A binder for this site on a Bradyrhizobium enoyl-CoA hydratase/isomerase family protein has to cover aromatic and aliphatic surfaces while accommodating the histidines, charged side chains and exposed loop backbone among them. Burying nonpolar surface is generally favorable, but polar groups that lose their water need new partners.

Target sequence: MAILQTEARGSVLVAQFNHPSAQNPMSLELENAIRSVCQETEDNAEIRALVLTGGNDRSFCAGADFNEVAQLSGREAVEAAIDRWIDFYSTILNITKPTIAAVGGYAIGVGFQVALSCDWRIGSPGAKLLMWELKHGIACPIGSYMLENFVGRAAMSDIIYGCEPIPTAWALDHKLFHEVVDSNLLLEKAVARAQFLAEFPEVTFRRTKALVNQGLVAGLHDIALDAKEAHVAGVASSAAQPHFKRVLGH

Starting binder, 67 residues: MTKEEALETMVRLVELPQEDFEREYASLSAADRSKVTTFLYMKMVNEGTDKLEAMFDFAFEYDAENP

Here is the predicted structure of the unmutated complex.
């Protein structure tokens, strides 16, 4: 089975994450599949909007692929991973057409950041947004930067330093979720929203979105050096890497 | 508990039935739970089984209620 499955619903492309784990860890394979869908959405005139989802009975993305993270060794590998992740979020932010994240289950760390990179987020009542890096000794420069842009410094601090799931009502009040709908309606509502956004004149939408997102994209690139240093320092201060391999059965 | 002991504890606990896991997990100190949960999370994310998710959901909720 493909790690990412696509289905056209009229002019809306639905991309469903289909990692062997129901938690949809962001493996390089899944990341590359998402990048390919982003490129297809941009290039194919018959596609007017993109929906990203983990499916109704699966998490959106509960975190990094810890098998791959355990293999990162040395400053150069960590720095390359940070560049890759910033480029990944920028790729999603720079799509000129509407993007919707339909979020069920967990959206943690990189999963939360992917959802934030979409134009609109629809969650189920049981969806759990979490930025949990500091609890695990992992720096959180990208997540904190993105969250400050969406909810402001004080609310971002609650999320990053609190290390607790964001209550769905709080997420709705702060527009981390634009809508919350029953799980069985999640995909239907995401497609309907995508169709609504796709009705805007294409040039007008594209120009507006580019202006709305330009600061966030530029800012992600501006923090890259500091993000690299923070992650390198976190890895250097942590003895957790051998434990990761043992957790994973090696 | 050391990180190595927490990993070994997590490996043992995930082999238990859910109700036995819950009882033993709840018997740990808050500090020990925090270390065990870190490893449980990583295993749950990578394997993604219903059993591991239910165990992680319990641990996560229990820790929030019992800081």
């Amino acid at each position: 089975m493909a790690i990412l499955q696509t289905e056209a619903r009229g002019s809306v492309l639905v991309a469903q994450f289909n990692h062997p784990s129901a938690q949809n860890p962001m493996s390089l394979e899944l990341e590359n599949a998402i990048r390919s869908v982003c490129q297809e959405t941009e290039d194919n005139a018959e596609i007017r909007a993109l929906v990203l989802t983990g499916g109704n009975d699966r998490s959106f993305c509960a975190g990094a692929d810890f098998n791959e993270v355990a293999q990162l060794s040395g400053r150069e590998a960590v720095e390359a991973a940070i560049d890759r992740w910033i480029d990944f979020y920028s790729t999603i932010l720079n799509i000129t057409k509407p993007t919707i994240a339909a979020v069920g289950g967990y959206a943690i760390g990189v999963g939360f950041q992917v959802a934030l990179s979409c134009d609109w987020r629809i969650g189920s009542p049981g969806a759990k947004l979490l930025m949990w890096e500091l609890k695990h000794g992992i720096a959180c420069p990208i997540g904190s930067y993105m969250l400050e842009n969406f909810v402001g410094r004080a609310a971002m601090s609650d999320i990053i330093y609190g290390c607790e799931p964001i209550p769905t009502a709080w997420a709705l009040d702060h527009k981390l979720f634009h809508e919350v709908v029953d799980s069985n309606l999640l995909l239907e509502k995401a497609v309907a929203r995508a169709q609504f956004l796709a009705e805007f004149p294409e040039v007008t939408f594209r120009r507006t979105k580019a202006l709305v997102n330009q600061g966030l994209v530029a800012g992600l690139h501006d923090i890259a050096l500091d993000a690299k240093e923070a992650h390198v320092a976190g890895v250097a201060s942590s003895a957790a890497q051998p434990h990761f391999k043992r957790v994973l059965g090696h | 508990m050391t990180k190595e002991e927490a990993l070994e504890t997590m490996v043992r606990l995930v082999e238990l039935p859910q109700e036995d896991f819950e009882r033993e997990y709840a018997s740990l100190s808050a500090a020990d739970r925090s270390k065990v949960t870190t490893f449980l999370y990583m295993k749950m994310v990578n394997e993604g089984t219903d059993k591991l998710e239910a165990m992680f959901d319990f641990a996560f909720e229990y820790d929030a209620e019992n800081p």

The binder's helix 1 lies against the target's His243, Arg246 and Val247. Helix 3 runs past the target's His136 and Phe66 toward Ser21, and helix 4 covers its Tyr106 and Trp132. All structures and binding effects here come from computation rather than measurement. Each variant mutates the parent, meaning the best binder so far.

With tyrosine in place of Lys43 and histidine in place of Gly48, is predicted binding tighter or looser than the parent's?

Result: Neither; it is about the same, and the parent stays. On helix 3, Tyr43 rests against the target's Val247, which lysine only grazed. In the following loop, His48 trades glycine's backbone hydrogen bond to target Ser21 for packing on Ser21, Ala22 and Gln23. Packing lost elsewhere may offset these additions.

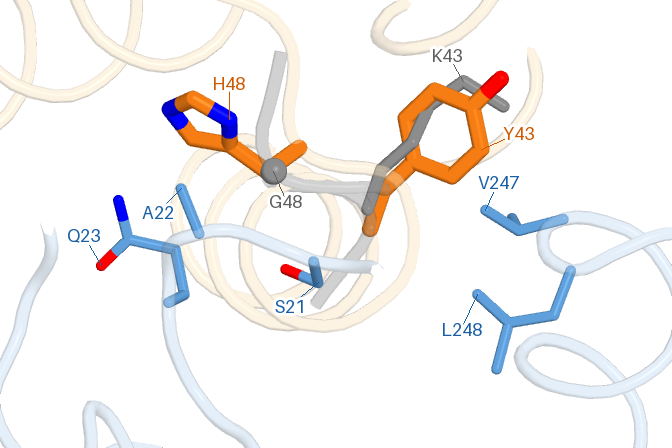
Tyr43 and His48 near target Val247, Ser21 and Gln23, with old side chains gray, new ones orange and target residues blue. These views use one predicted model apiece and draw its polar contacts as dashes; the text counts only contacts that most of the models share.

Which is predicted to bind more tightly, the parent or a variant with alanine in place of Gly48?

Result: The parent, by far. The variant has no reliably modelled binding position. Glycine permits backbone shapes that other residues resist, which might support its hydrogen bond to target Ser21. Yet histidine is tolerated here alongside Tyr43, so neither size nor a strict need for glycine explains the loss.

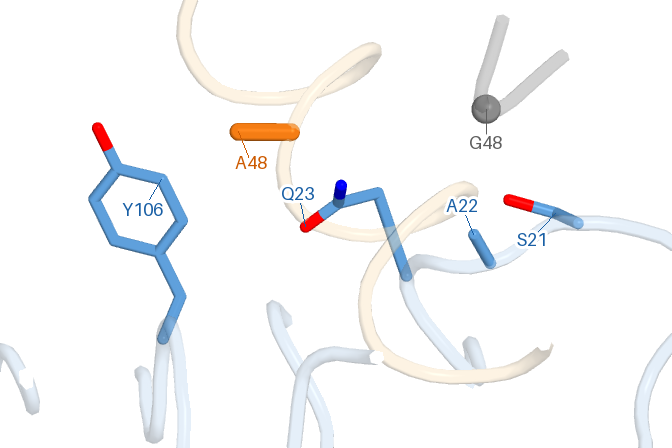
Ala48, superimposed on the parent's pose, beside target Ser21, Ala22 and Gln23.

How does predicted affinity change with arginine in place of Val45?

Result: It falls steeply. Val45, on helix 3, nestles against the target's Pro25, Ala62 and Phe66 while its backbone hydrogen-bonds to Ser21. Arginine bonds to the backbone of target Ala62 and Ala64 but gives up Pro25 and Ser21, and helix 1 loses its packing on target Val247. A long, charged side chain probably fits this spot poorly.

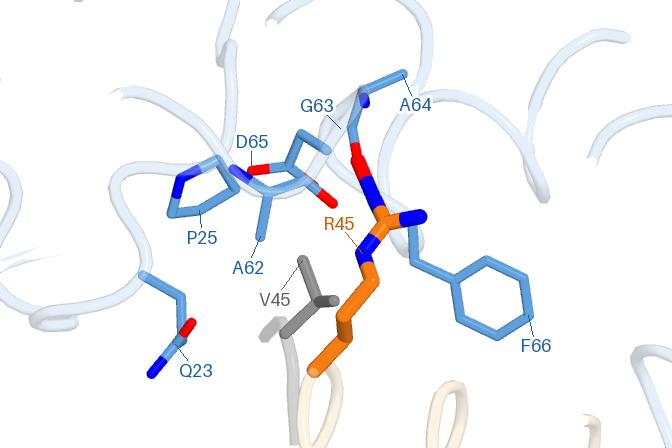
Arg45 among target Pro25, Ala62, Ala64 and Phe66.

Is a variant with aspartate in place of Glu8 and methionine in place of Val45 expected to bind more tightly or more loosely than the parent?

Result: More loosely. Asp8 preserves helix 1's salt bridge to target Arg246. Met45 keeps valine's packing partners and adds target Gly63, but lacks the backbone hydrogen bond to Ser21. The parallel with arginine suggests that length at position 45 is costly even without charge, though the two mutations are not tested separately.

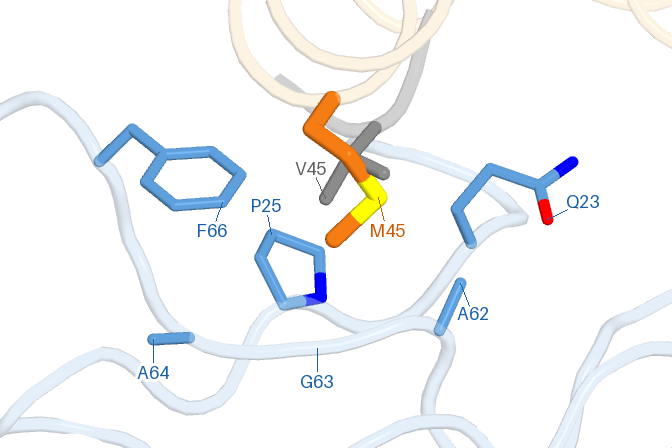
Met45 beside target Pro25, Ala62, Gly63 and Phe66.

Compare the parent with a variant carrying tryptophan in place of Val45 and glutamine in place of Gly48: which has the higher predicted affinity?

Result: The parent, by a wide margin. Both original residues hydrogen-bond through their backbones to target Ser21, and the variant cannot be placed on the target with confidence. Crowding by the large indole is plausible, but either mutation could be responsible.

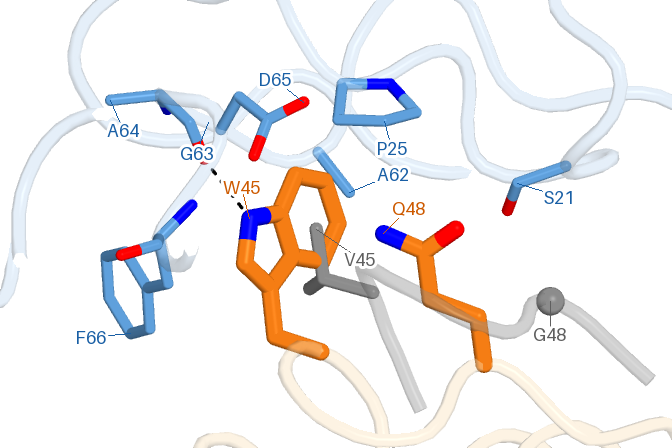
Trp45 and Gln48 with target Ser21, Pro25, Ala62 and Phe66.

What happens to predicted affinity with glutamine in place of Lys3 and leucine in place of Glu4?

Result: It holds about steady, and neither mutation is kept. Position 3 shifts from the target's His243 to its Ala239 and Ala240, while Leu4 settles against His243, which glutamate scarcely reached. This end of helix 1 seems to exchange one modest contact for another.

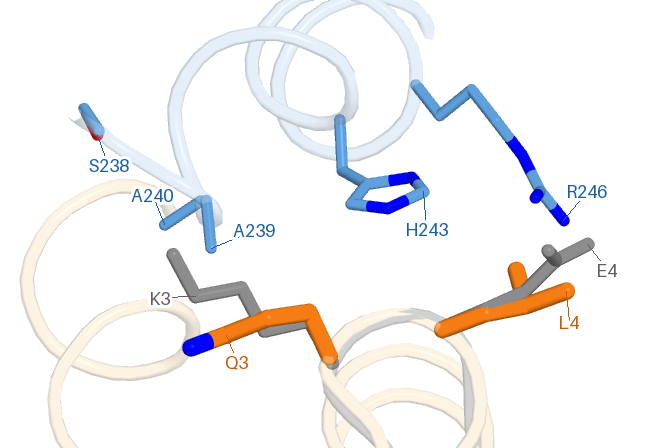
Gln3 and Leu4 near target Ala239, Ala240 and His243.

Do valine in place of Met44 and aspartate in place of Phe56 make modelled binding tighter or looser?

Result: Much looser. In the parent, Met44 on helix 3 lies against target Gln23, and Phe56 on helix 4 covers target Tyr106 and Trp132. The variant yields no trustworthy complex. A carboxylate would be expensive to bury against those rings, but shortening residue 44 to a branched side chain less suited to helices could also contribute.

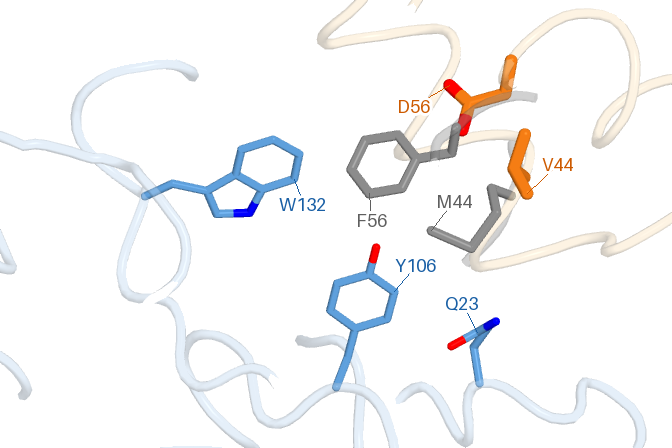
Val44 and Asp56 with target Gln23, Tyr106 and Trp132.

Which binds more tightly in the prediction, the parent or a variant with glutamate in place of Phe39?

Result: Neither; they look equivalent, so the parent stays. Phe39, on helix 3, leans on the target's His243 and Val247. Glutamate instead hydrogen-bonds to His243, and the binder's Met10 loses contact with Val247. Histidine can partner both rings and polar groups, which may explain the even trade.

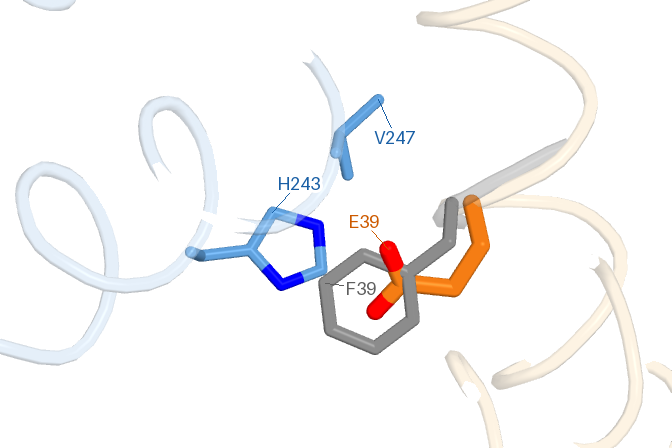
Glu39 beside target His243 and Val247.

How does predicted affinity respond to aspartate in place of Glu8 together with leucine in place of Phe60?

Result: It rises, and this variant becomes the parent. Asp8 retains the salt bridge to target Arg246, and Leu60 on helix 4 meets target Leu130, Trp132 and Pro165, as phenylalanine did. The smaller side chains may fit more comfortably, but unchanged partners do not explain the gain, and neither mutation can take sole credit.

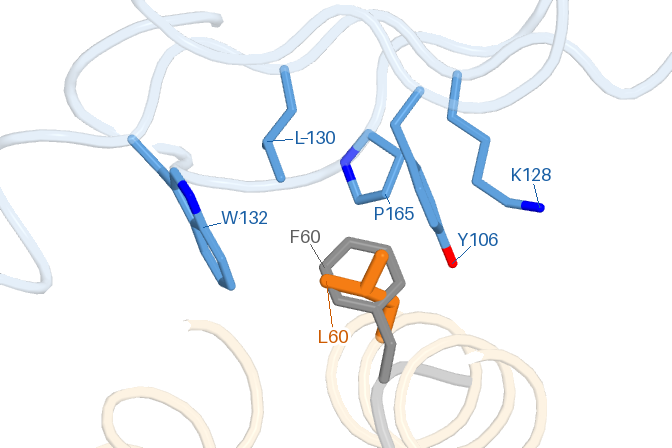
Leu60 against target Leu130, Trp132 and Pro165.

Relative to this parent, does phenylalanine in place of Met42 tighten or loosen predicted binding?

Result: Neither, and methionine stays. Both side chains reach from helix 3 to the target's Phe66 and Phe244, and the ring also touches its His136. Flexible methionine apparently serves this aromatic patch about as well.

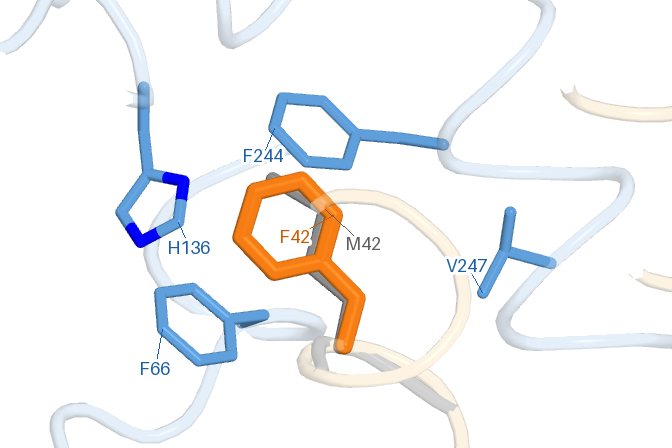
Phe42 among target Phe66, His136 and Phe244.

Between the parent and a variant with asparagine in place of Lys3, which is the tighter predicted binder?

Result: They look alike, and the parent is retained. Asparagine exchanges lysine's contact with target His243 for a hydrogen bond to the Ala239 backbone and packing on Ala240. As with glutamine earlier, the choice of partner here seems to matter little.

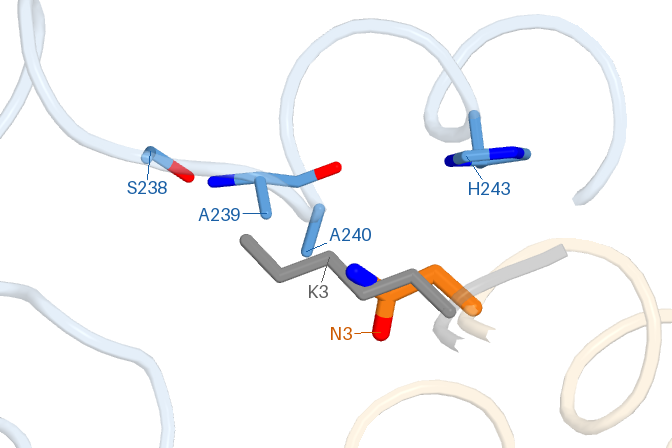
Asn3 near target Ala239, Ala240 and His243.

What change in predicted affinity follows from glutamine in place of Ser34 and arginine in place of Thr38?

Result: Essentially none, so neither is carried forward. On helix 3, Gln34 lies against target Lys135, which serine only brushed. Arg38 hydrogen-bonds to that lysine's backbone but gives up threonine's packing on target His136. The gains and the loss may cancel.

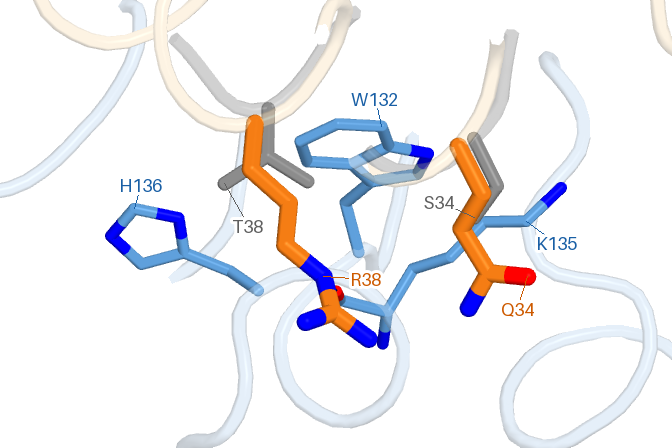
Gln34 and Arg38 near target Trp132, Lys135 and His136.

With threonine in place of Tyr41 and phenylalanine in place of Lys43, is binding expected to be tighter or looser?

Result: Looser. Tyr41 extends from helix 3 to hydrogen-bond with the target's Ala62 backbone, its ring meeting Phe66, Ile108, Trp132 and His136. Threonine retains only Trp132. Phe43 rests on target Val247 but cannot make the hydrogen bond that Lys43 donates to its backbone in the current parent. Since an aromatic residue at position 43 is tolerated in an earlier variant, losing Tyr41 is the likelier cause, though it is not isolated.

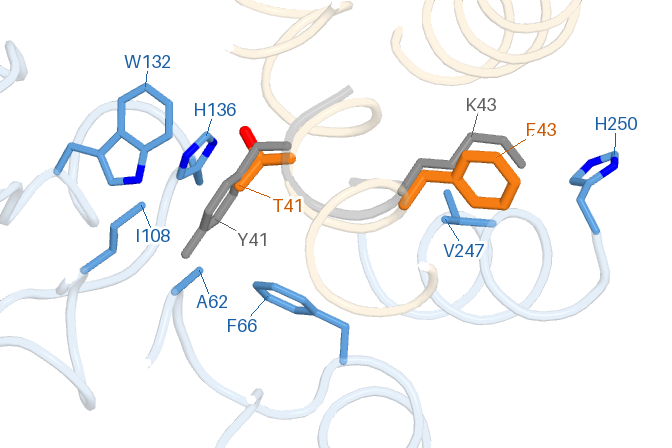
Thr41 and Phe43 with target Ala62, Phe66, Trp132 and Val247.

Which has the stronger computed binding, the parent or a variant with methionine in place of Phe56?

Result: Neither stands out, and the parent stays. Methionine keeps contact with target Trp132 but leaves Tyr106, which gains a backbone hydrogen bond with the binder's Asp57. Together with the aspartate variant, this suggests that nonpolar bulk matters more here than aromaticity.

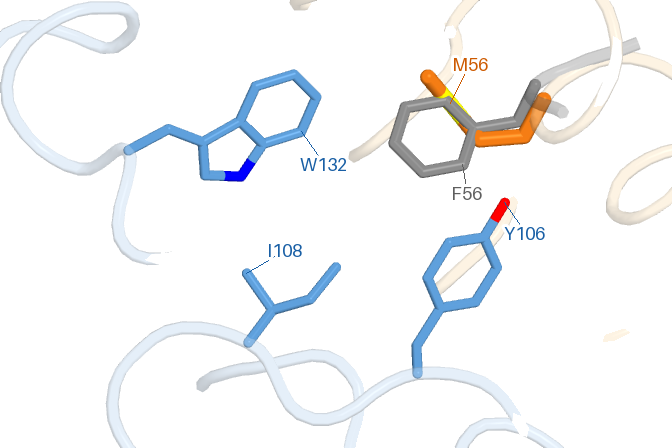
Met56 near target Tyr106, Ile108 and Trp132.

How does predicted affinity change with phenylalanine in place of Thr38?

Result: It rises, and the mutation is kept. Threonine touches only His136 on the target, whereas phenylalanine spans His136 and Ile138, although the binder's Tyr41 loses its own His136 contact. Covering more nonpolar surface probably explains the gain, and arginine, which brought no benefit alongside Gln34, makes no such contact.

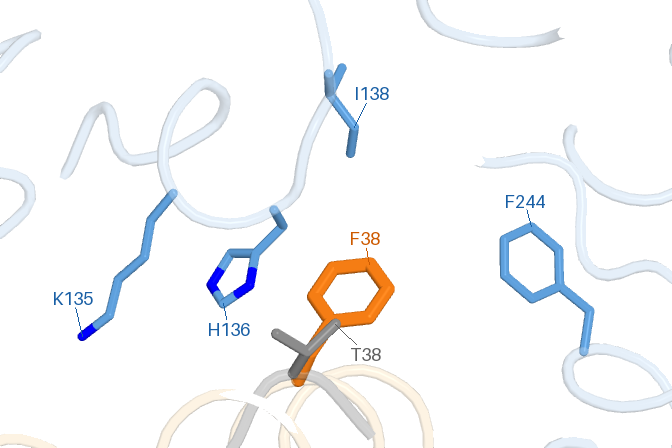
Phe38 beside target His136 and Ile138.

The best design overall carries Asp8, Phe38 and Leu60, and its predicted binding is far better than that of the starting binder.

Final sequence: MTKEEALDTMVRLVELPQEDFEREYASLSAADRSKVTFFLYMKMVNEGTDKLEAMFDFALEYDAENP

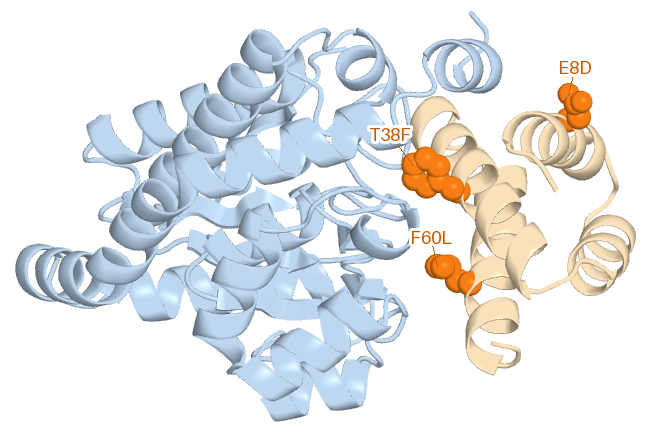
The final complex, with the target pale blue, the binder pale orange and the side chains that differ from the start as orange spheres.

The predictions favor a binder whose helix 3 carries the center of the interface. That means phenylalanine at position 38 for the target's His136 and Ile138, tyrosine at 41 to combine ring packing with a bond to the target's backbone, methionine or phenylalanine at 42, and compact valine at 45. On helix 4, they favor nonpolar side chains around target Trp132: phenylalanine or methionine at 56, and leucine at 60. That leucine's advantage is seen only together with Asp8, which pairs with target Arg246.

Binder positions 3, 4, 34, 39 and 43 appear more forgiving. The predictions argue against long or bulky residues at 45 and alanine at 48, where glycine remains the conservative choice. Less certainly, because the evidence comes from paired mutations, they also disfavor a small residue at 41 and a negative charge at 56 combined with a shortened side chain at 44.